Reading Mutations in an Antibody Against Activator of Hsp90 ATPase Homolog 1-like Protein

Target, bacterial Activator of Hsp90 ATPase homolog 1-like protein (possibly one domain of it): MTPTGLTQDAGWEMGVRKTVPAPLPQVWDFLIGEGLPLWLGETALGTRRRDQYETADGTRGEIRSFHPHERIRLTWEPQDWDHDSILQITLMQVQAGTTIGFHQEHLASAAEREKMLDHWHDVADRIAAALGKRRTR

Starting antibody Fv, heavy chain (H:) and light chain (L:), each numbered sequentially from 1: VH: EVQLVESGGGLVQPGGSLRLSCAASGFTISDYAMHWVRQAPGKGLEWVAKIRSGKSNTYYADSVKGRFTISADTSKNTAYLQMNSLRAEDTAVYYCSRSRGFSGDYRLDYWGQGTLVTVSS VL: DIQMTQSPSSLSASVGDRVTITCRASQDISYNVAWYQQKPGKAPKLLIYSAFVLKSGVPSRFSGSRSGTDFTLTISSLQPEDFATYYCQQSRGNKSFTFGQGTKVEIK

Predicted starting complex, target first:
């Protein structure tokens, strides 16, 4: 058996899930709009395969797939890394609201996986907090 | 468990130099961005410099650009601020802090106690 | 650079009062705002980040909100330990970080 988080085909990988008490369309619109800086960074994110992005803090990548209200898959390379990874965001409607999944593949080591687990847990918590607040226009 | 300890402050004449150190424990500095923030006596907080982990990416406030250099030694888990061409207005308590090194919120979640730099004739 | 205009510069309040402190960003900074508390002779402490999120261990009487480029720290019922100076901070894109001027909360 391979160690937890290591696969034969994808290298080191991790998953984080968070359920938020908000309807799926609202969560999706948040993630691709106002909430984009919380999980990806400040950028204009395209929606077509191979559309490239770079965030204000220097994270780079390209879109691999983009399915509204369902899933975004993109490459993800922070400025200080020497390799890219694959990040996938998924939404699933559940009774309590919407479950947001963060899944990341092609991590370089168990140590990098631990850092990414901490990172995506923090991101998920920040998204949940933002969506839990009453918004004023 | 997370601790940041600044050192190297003191009295220096205008035009002089000082090197501040920030020894970190309870975390690995290469996983974070390290910051210096200063506070002149009786005044507010002013961000000074940041070094992003991994590739030694640095950023500076305009007030110190060209005079100050932030650096890090990951083998010693220590960040540094080299301050050259010091001016009276650089007189302040200098705090070391950290933020996450990835995209998203760059909050300063832990701070050191600070080290006083006095620039006076 | 992005300016953070914090108001008021000081206020006097009694224990139990609701206190509101505001910061206005000079341009859109999304959710990139943190709030800090500083007592005399001490380092600042993080209270709130991403405009809304309480740091672990911060009492629930503290809250943050956002309306466009206006950000607010609220203390719902002021306690004796809350007399301090409060700062907002922006960190758009991790290249520039600016603090508000600070708000000193004093006992009335």
């Amino acid at each position: 058996m391979t160690p937890t988080g290591l696969t034969q085909d994808a290298g080191w990988e991790m998953g984080v899930r968070k359920t938020v008490p908000a309807p799926l369309p609202q969560v999706w619109d948040f993630l691709i709009g106002e909430g984009l800086p919380l999980w990806l960074g400040e950028t204009a994110l395209g929606t077509r395969r191979r559309d490239q992005y770079e965030t204000a803090d220097g994270t780079r990548g390209e879109i691999r797939s983009f399915h509204p209200h369902e899933r975004i898959r993109l490459t993800w390379e922070p400025q200080d890394w020497d390799h890219d990874s694959i990040l996938q965001i998924t939404l699933m409607q559940v009774q309590a609201g919407t479950t947001i999944g963060f899944h990341q593949e092609h991590l370089a080591s168990a140590a990098e996986r631990e850092k990414m687990l901490d990172h995506w847990h923090d991101v998920a918590d920040r998204i949940a907090a933002a969506l839990g607040k009453r918004r004023t226009r | 468990e997370v601790q940041l300890v600044e050192s190297g402050g003191g009295l220096v004449q205008p035009g002089g130099s000082l090197r501040l150190s920030c020894a970190a424990s309870g975390f690995t500095i290469s996983d974070y961005a390290m910051h210096w923030v200063r506070q002149a006596p009786g005044k507010g907080l002013e961000w000074v410099a940041k070094i992003r982990s991994g590739k030694s990416n640095t950023y500076y406030a305009d007030s110190v650009k060209g005079r100050f250099t932030i650096s890090a030694d990951t083998s010693k888990n220590t960040a540094y601020l080299q301050m050259n061409s010091l001016r009276a207005e650089d007189t302040a308590v200098y705090y070391c802090s950290r933020s996450r090194g990835f995209s998203g919120d760059y909050r300063l979640d832990y701070w050191g106690q600070g080290t006083l730099v006095t620039v006076s004739s | 650079d992005i300016q953070m205009t914090q108001s008021p510069s000081s206020l006097s309040a009694s224990v139990g009062d609701r206190v509101t402190i505001t910061c206005r960003a000079s341009q859109d900074i999304s959710y990139n705002v943190a709030w800090y508390q500083q007592k005399p002779g001490k380092a600042p402490k993080l209270l709130i980040y991403s405009a809304f999120v309480l740091k672990s261990g911060v009492p629930s009487r503290f809250s943050g909100s956002r309306s466009g480029t206006d950000f607010t720290l609220t203390i719902s019922s002021l306690q004796p330990e809350d007399f301090a100076t409060y700062y907002c901070q922006q960190s758009r894109g991790n290249k520039s970080f600016t603090f508000g001027q600070g708000t000193k909360v004093e006992i009335k």

No laboratory measurements were used; the structures and the effects on binding are all computational predictions.

1. Comment on whether H:p.Gly54Gln together with H:p.Phe102Tyr favours or disfavours binding to the target.

Prediction: It favours binding. The variant is predicted to be better than the starting design and becomes the incumbent, the best design so far. In CDR-H2, Gly54 has no steady contact, and Gln54 only grazes target Asp80. In CDR-H3, Tyr102 keeps the packing of Phe102 against target Trp76, Pro78, Met116 and His119. Nearby, H:Arg52 gains a salt bridge with target Asp80. Keeping an aromatic ring at 102 probably suits this patch, but the mutations came together, so neither earns the credit.

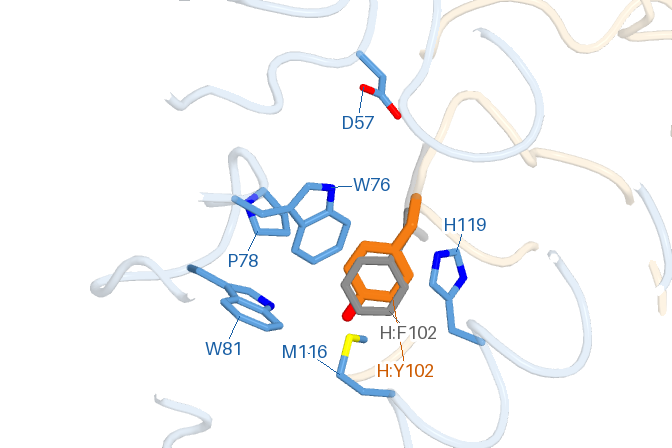
H:p.Phe102Tyr, with the old side chain in gray, the new one in orange and target residues, including Trp76, Pro78, Met116 and His119, in blue. These views use one predicted model apiece and draw its polar contacts as dashes; only those that persist from model to model count as bonds in the text.

2. How do H:p.Tyr102Val and L:p.Asn94Lys, made together, alter the way the binder recognises the target?

Prediction: Recognition worsens, by a large predicted margin, and the incumbent stays. Tyr102 packs on target Trp76, Pro78, Met116 and His119, whereas Asn94, in CDR-L3, merely brushes target Asp57. In the variant, neither Val102 nor Lys94 is placed with confidence. Valine is smaller and has no ring, so losing the aromatic packing is a plausible cause, though the pair leaves the blame unassigned.

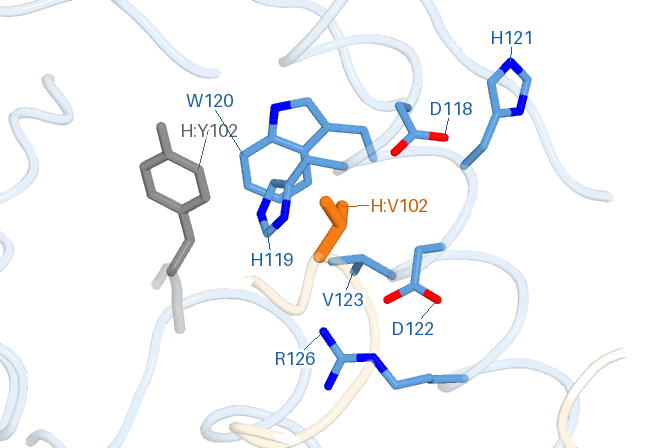
H:p.Tyr102Val, with the variant laid onto the earlier design's pose, near target His119, Asp122 and Arg126.

3. If you tried L:p.Phe52Glu in the binder, what outcome for binding would you anticipate?

Prediction: A decline, and a large one; the incumbent stays. Phe52 sits in CDR-L2 and packs on target Ala130 and Lys133. The model finds no reliable position for Glu52, so its new surroundings cannot be read. This mutation stands alone, so the predicted loss belongs to it. A likely reason is that glutamate replaces a broad, nonpolar ring with a charged chain beside alanine.

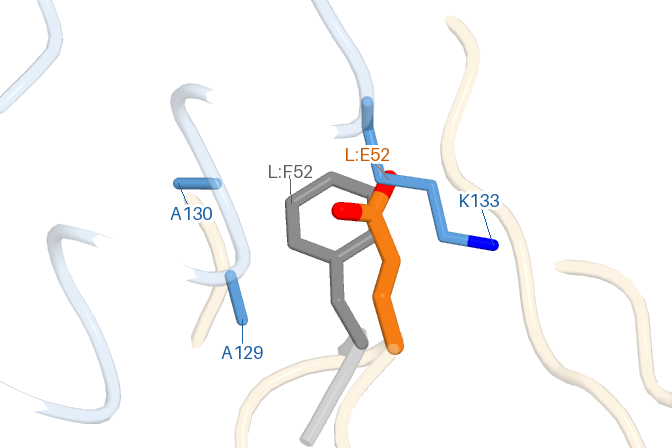
L:p.Phe52Glu, shown with target Ala129, Ala130 and Lys133.

4. Is binding to the target diminished in the L:p.Arg92Lys variant?

Prediction: No; it is enhanced, with a large predicted gain, and Lys92 is carried forward in the new incumbent. Position 92 lies in CDR-L3, where Arg92 forms a salt bridge with target Glu42. Lys92 keeps that bridge and also packs on Glu42. Elsewhere, L:Tyr49 begins to pack on target Asp122, while L:Tyr31 loses its hydrogen bond to target Glu34. Retaining the positive charge opposite Glu42 fits the result, but the contacts do not explain why lysine should be so much better than arginine.

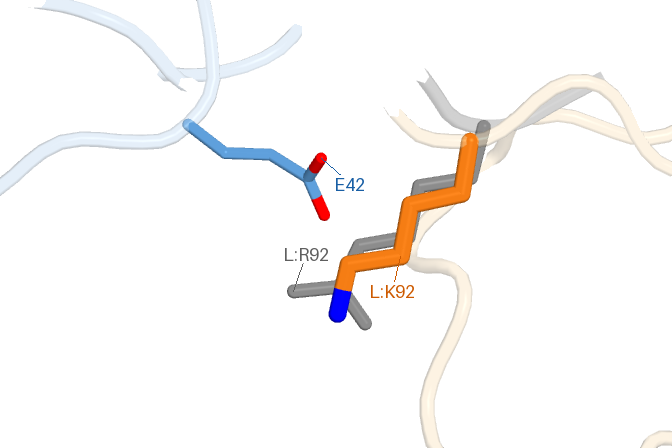
L:p.Arg92Lys, shown with target Glu42.

5. Predict the outcome of H:p.Asp105Thr with L:p.Asn32Thr on complex formation with the target.

Prediction: Complex formation is predicted to be strongly disfavoured, and the incumbent stays. In CDR-H3, Asp105 lies near target Asp122, a pairing of like charges; in CDR-L1, Asn32 lightly touches target Glu42. Neither threonine is confidently placed. Removing a negative charge beside another might have been expected to help, so the contacts do not account for this loss, and the pair hides which mutation matters.

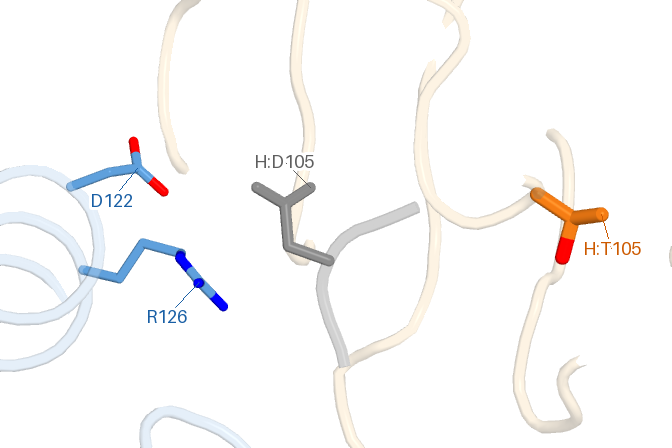
H:p.Asp105Thr, with the variant laid onto the earlier design's pose, near target Asp122 and Arg126.

6. Comment on whether H:p.Ser103Asn combined with L:p.Val53Thr favours or disfavours binding to the target.

Prediction: It disfavours binding, by a wide predicted margin, and the incumbent stays. In CDR-H3, the side chain of Ser103 hydrogen-bonds to the backbone of target Trp39 and to His119. Asn103 retains both bonds and adds packing on target Leu40. In CDR-L2, Val53 packs on target Arg126, which Thr53 only skims. H:Tyr106 also loses its hydrogen bond to target Asp57. With so many contacts kept or gained, the listed changes do not explain so large a loss.

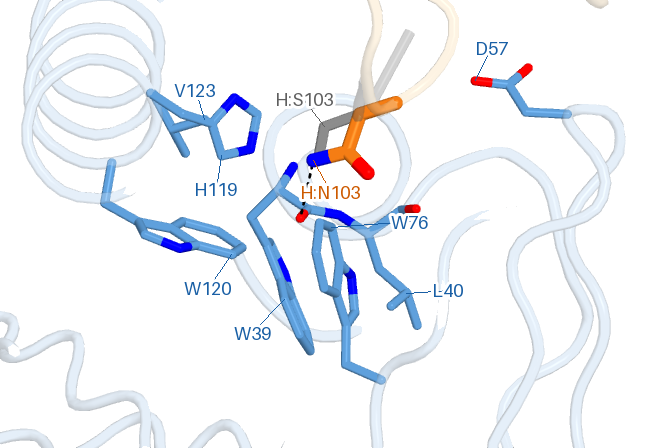
H:p.Ser103Asn, shown with target Trp39, Leu40, Asp57 and His119.

7. How does L:p.Asn32Tyr alter the way the binder recognises the target?

Prediction: Recognition worsens greatly, and the incumbent stays. Asn32, in CDR-L1, makes only a passing contact with target Glu42. Tyr32 instead packs on target Pro37, and H:Arg100 gains a salt bridge with target Asp122. On paper these are gains, yet the single mutation is predicted to be harmful. The contacts leave that unexplained, a reminder that more touching need not mean better predicted binding.

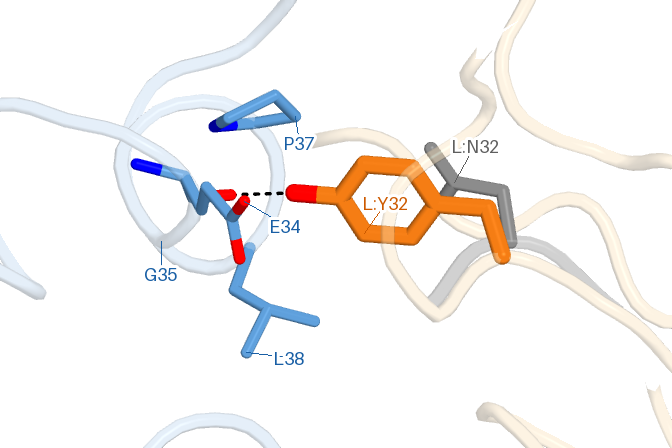
L:p.Asn32Tyr, with the old binder laid onto the new pose, near target Glu34, Gly35, Pro37 and Leu38.

8. If you tried H:p.Tyr106Leu in the binder, what outcome for binding would you anticipate?

Prediction: A decline, again large, and the incumbent stays. Tyr106, in CDR-H3, both hydrogen-bonds to and packs on target Asp57. Leu106 has no steady contact with the target. New contacts appear elsewhere, including a hydrogen bond from the backbone of H:Gly104 to Asp57, but they do not rescue the prediction. The probable reason is that leucine has no polar group with which to hydrogen-bond to Asp57.

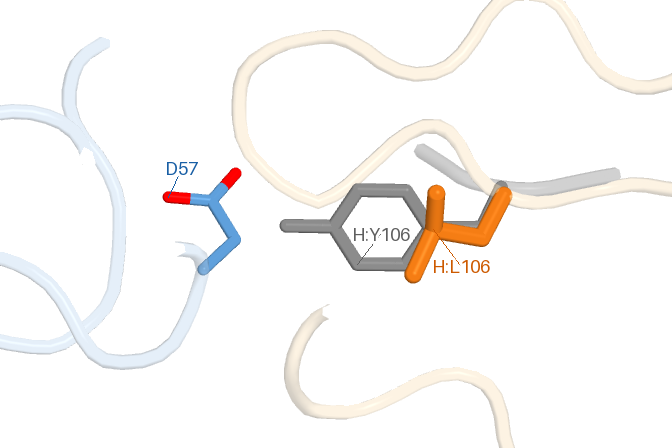
H:p.Tyr106Leu, shown with target Asp57.

9. Is binding to the target diminished in the variant carrying H:p.Gln54Lys and L:p.Val53Thr?

Prediction: No; it is enhanced. The variant is predicted to be better, and both mutations enter the new incumbent. In CDR-H2, Gln54 has no steady contact, whereas Lys54 packs on target Asp80. In CDR-L2, Thr53 packs on target Arg126 just as Val53 does. L:Tyr31 also gains packing on target Glu34 and a hydrogen bond to its backbone. Lysine's positive charge near Asp80 may help, but the two mutations are not separated. Thr53 was also present in the losing variant of question 6, so it is evidently not ruinous in every setting.

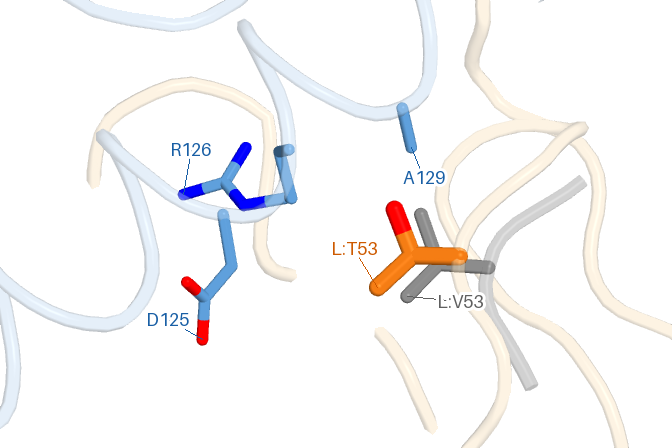
L:p.Val53Thr, shown with target Asp125, Arg126 and Ala129.

10. Predict the outcome of H:p.Ser103Ile on complex formation with the target.

Prediction: Complex formation is predicted to be disfavoured, and the incumbent stays. The side chain of Ser103 hydrogen-bonds to the backbone of target Trp39, and its own backbone bonds to target Asp57 and Arg126. Ile103 packs on Trp39, Leu40 and Asp57, but keeps only the backbone bond to Arg126. A reasonable inference is that extra nonpolar contact does not repay the lost hydrogen bonds, since isoleucine's side chain cannot form them.

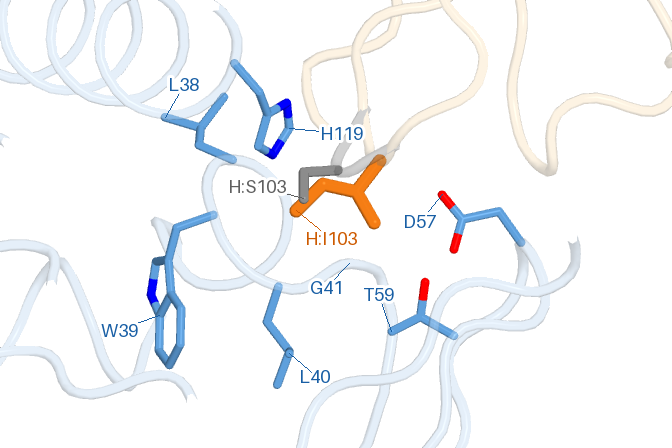
H:p.Ser103Ile, shown with target Trp39, Leu40, Asp57 and His119.

11. Comment on whether H:p.Ser103Asn paired with L:p.Asn32Tyr favours or disfavours binding to the target.

Prediction: It disfavours binding, and the incumbent stays. Asn103 still bonds to the backbone of target Trp39 and adds a bond to that of Leu38, but its own backbone no longer bonds to Arg126. Tyr32 packs on target Pro37 and hydrogen-bonds to its backbone. Meanwhile H:Tyr106 loses both its hydrogen bond to and its packing on target Asp57. That loss may contribute, but the pair cannot show which mutation is responsible.

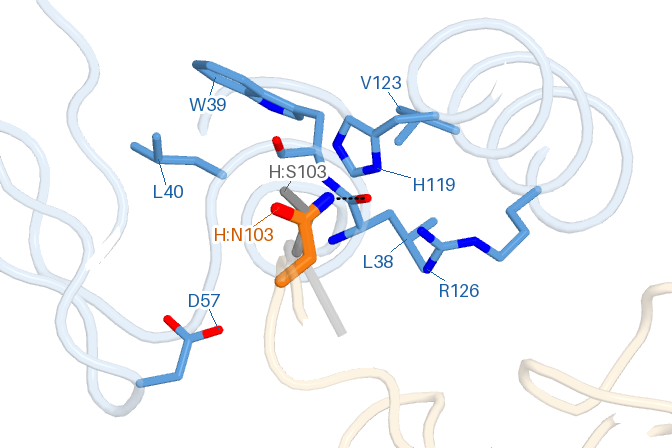
H:p.Ser103Asn, shown with target Leu38, Trp39, Asp57 and Arg126.

12. How do H:p.Ser103Asn and L:p.Phe52Val, made together, alter the way the binder recognises the target?

Prediction: Recognition worsens by a large margin, and the incumbent stays. Asn103 keeps the bond to the backbone of target Trp39 but loses its packing there and its backbone bonds to Asp57 and Arg126. Val52 still packs on target Ala129 and Ala130 but no longer on Lys133, where Phe52 reaches. Valine's smaller, ringless side chain probably covers less of this surface, though its share of the loss is unknown.

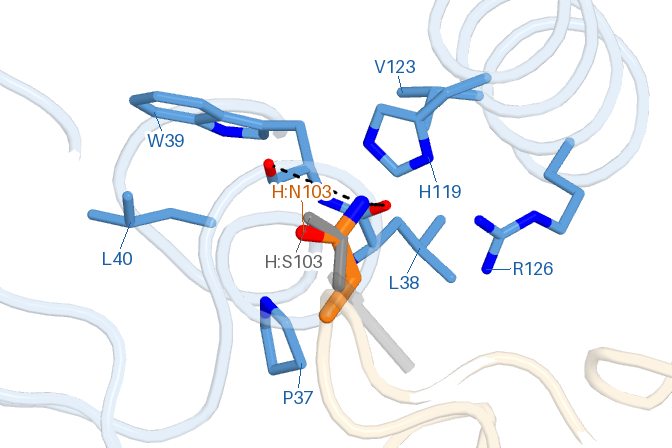
H:p.Ser103Asn, shown with target Leu38, Trp39, Leu40 and Arg126.

13. If you tried H:p.Asp31Glu with H:p.Ser103Trp in the binder, what outcome for binding would you anticipate?

Prediction: A decline, once more large, and the incumbent stays. In CDR-H1, Asp31 forms a salt bridge with target Lys115; Glu31 carries the same charge but scarcely reaches it. Trp103 gives up the contacts with target Trp39 and packs on His119 and Val123 instead. H:Tyr102 loses its hydrogen bond to target Trp81, and H:Tyr106 its packing on Asp57. Tryptophan's bulk may disturb this crowded region, but the paired mutations prevent a firm assignment.

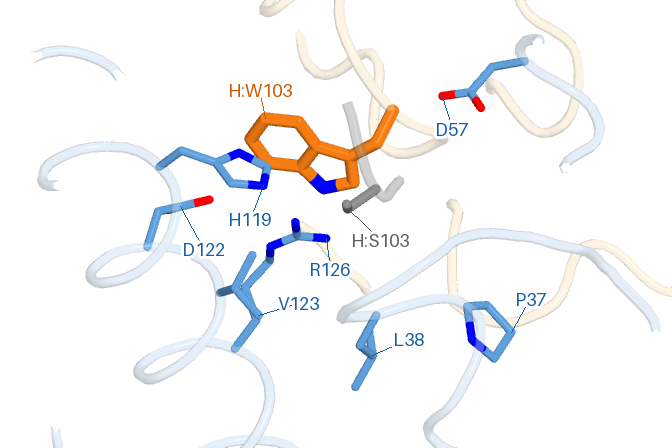
H:p.Ser103Trp, shown with target Leu38, Asp57, His119 and Val123.

14. Is binding to the target diminished in the variant with H:p.Tyr102Phe and L:p.Phe52Tyr?

Prediction: No, it is undiminished, but neither is it improved: the variant is predicted to be about equal to the incumbent, which stays. Phe102 keeps the packing on target Trp76, Pro78, Met116 and His119 but gives up the hydrogen bond to Trp81. Tyr52 packs on target Ala129, Ala130 and Lys133, as Phe52 does. The likeliest reading is that an aromatic ring matters at both positions more than the hydroxyl does, although opposing effects could cancel.

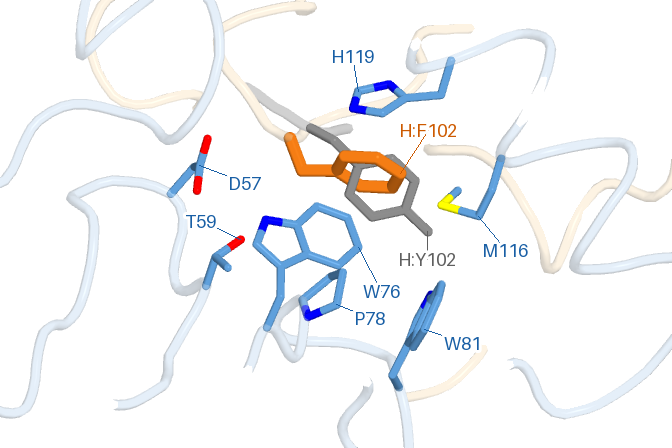
H:p.Tyr102Phe, shown with target Trp76, Pro78, Trp81, Met116 and His119.

15. Predict the outcome of L:p.Ser50Asn with L:p.Phe52Leu on complex formation with the target.

Prediction: Complex formation is predicted to be strongly disfavoured, and the incumbent stays. Both positions are in CDR-L2: Ser50 packs on target Arg126, and Phe52 on Ala129, Ala130 and Lys133. Neither Asn50 nor Leu52 is placed with confidence. Leucine is nonpolar but has no aromatic ring, which may be why it fails to stand in for phenylalanine; the effect of Asn50 cannot be separated.

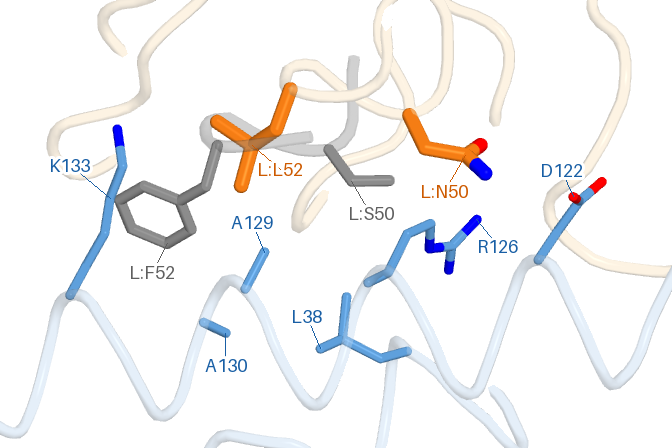
L:p.Phe52Leu and L:p.Ser50Asn, shown with target Arg126, Ala129, Ala130 and Lys133.

The overall best is the variant from question 9, predicted to be far better than the starting design. It carries H:p.Gly54Lys, H:p.Phe102Tyr, L:p.Val53Thr and L:p.Arg92Lys relative to the start.

Final antibody, heavy and light chains: VH: EVQLVESGGGLVQPGGSLRLSCAASGFTISDYAMHWVRQAPGKGLEWVAKIRSKKSNTYYADSVKGRFTISADTSKNTAYLQMNSLRAEDTAVYYCSRSRGYSGDYRLDYWGQGTLVTVSS VL: DIQMTQSPSSLSASVGDRVTITCRASQDISYNVAWYQQKPGKAPKLLIYSAFTLKSGVPSRFSGSRSGTDFTLTISSLQPEDFATYYCQQSKGNKSFTFGQGTKVEIK

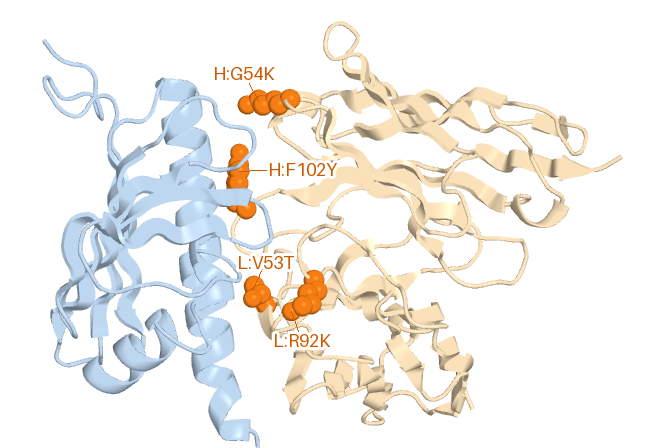
The whole final complex, with the target in pale blue, the binder in pale orange and the side chains that differ from the start as orange spheres.

What does this target want from a binder? The predictions favor aromatic side chains at two anchor points. H:102 accepts tyrosine or phenylalanine against target Trp76, Pro78, Met116 and His119. L:52 needs a ring over Ala129, Ala130 and Lys133: glutamate fails there alone, while valine and leucine appear only in losing pairs.

Polar contacts matter too. H:Tyr106 is best kept for target Asp57, as leucine alone is costly. H:Ser103 is best left small and polar: isoleucine alone is worse, and asparagine and tryptophan occur only in losing pairs. Positive charge suits the acidic spots, with lysine at L:92 facing Glu42 clearly favored over arginine, and lysine at H:54 near Asp80 favored more tentatively. H:Asp31, opposite Lys115, looks worth keeping, though its replacement was never tested alone.

Avoid tyrosine at L:32, even though it adds contacts, and treat H:Asp105 cautiously, since its only replacement came in a losing pair. Threonine at L:53 is acceptable in the best design, but its own effect remains unresolved.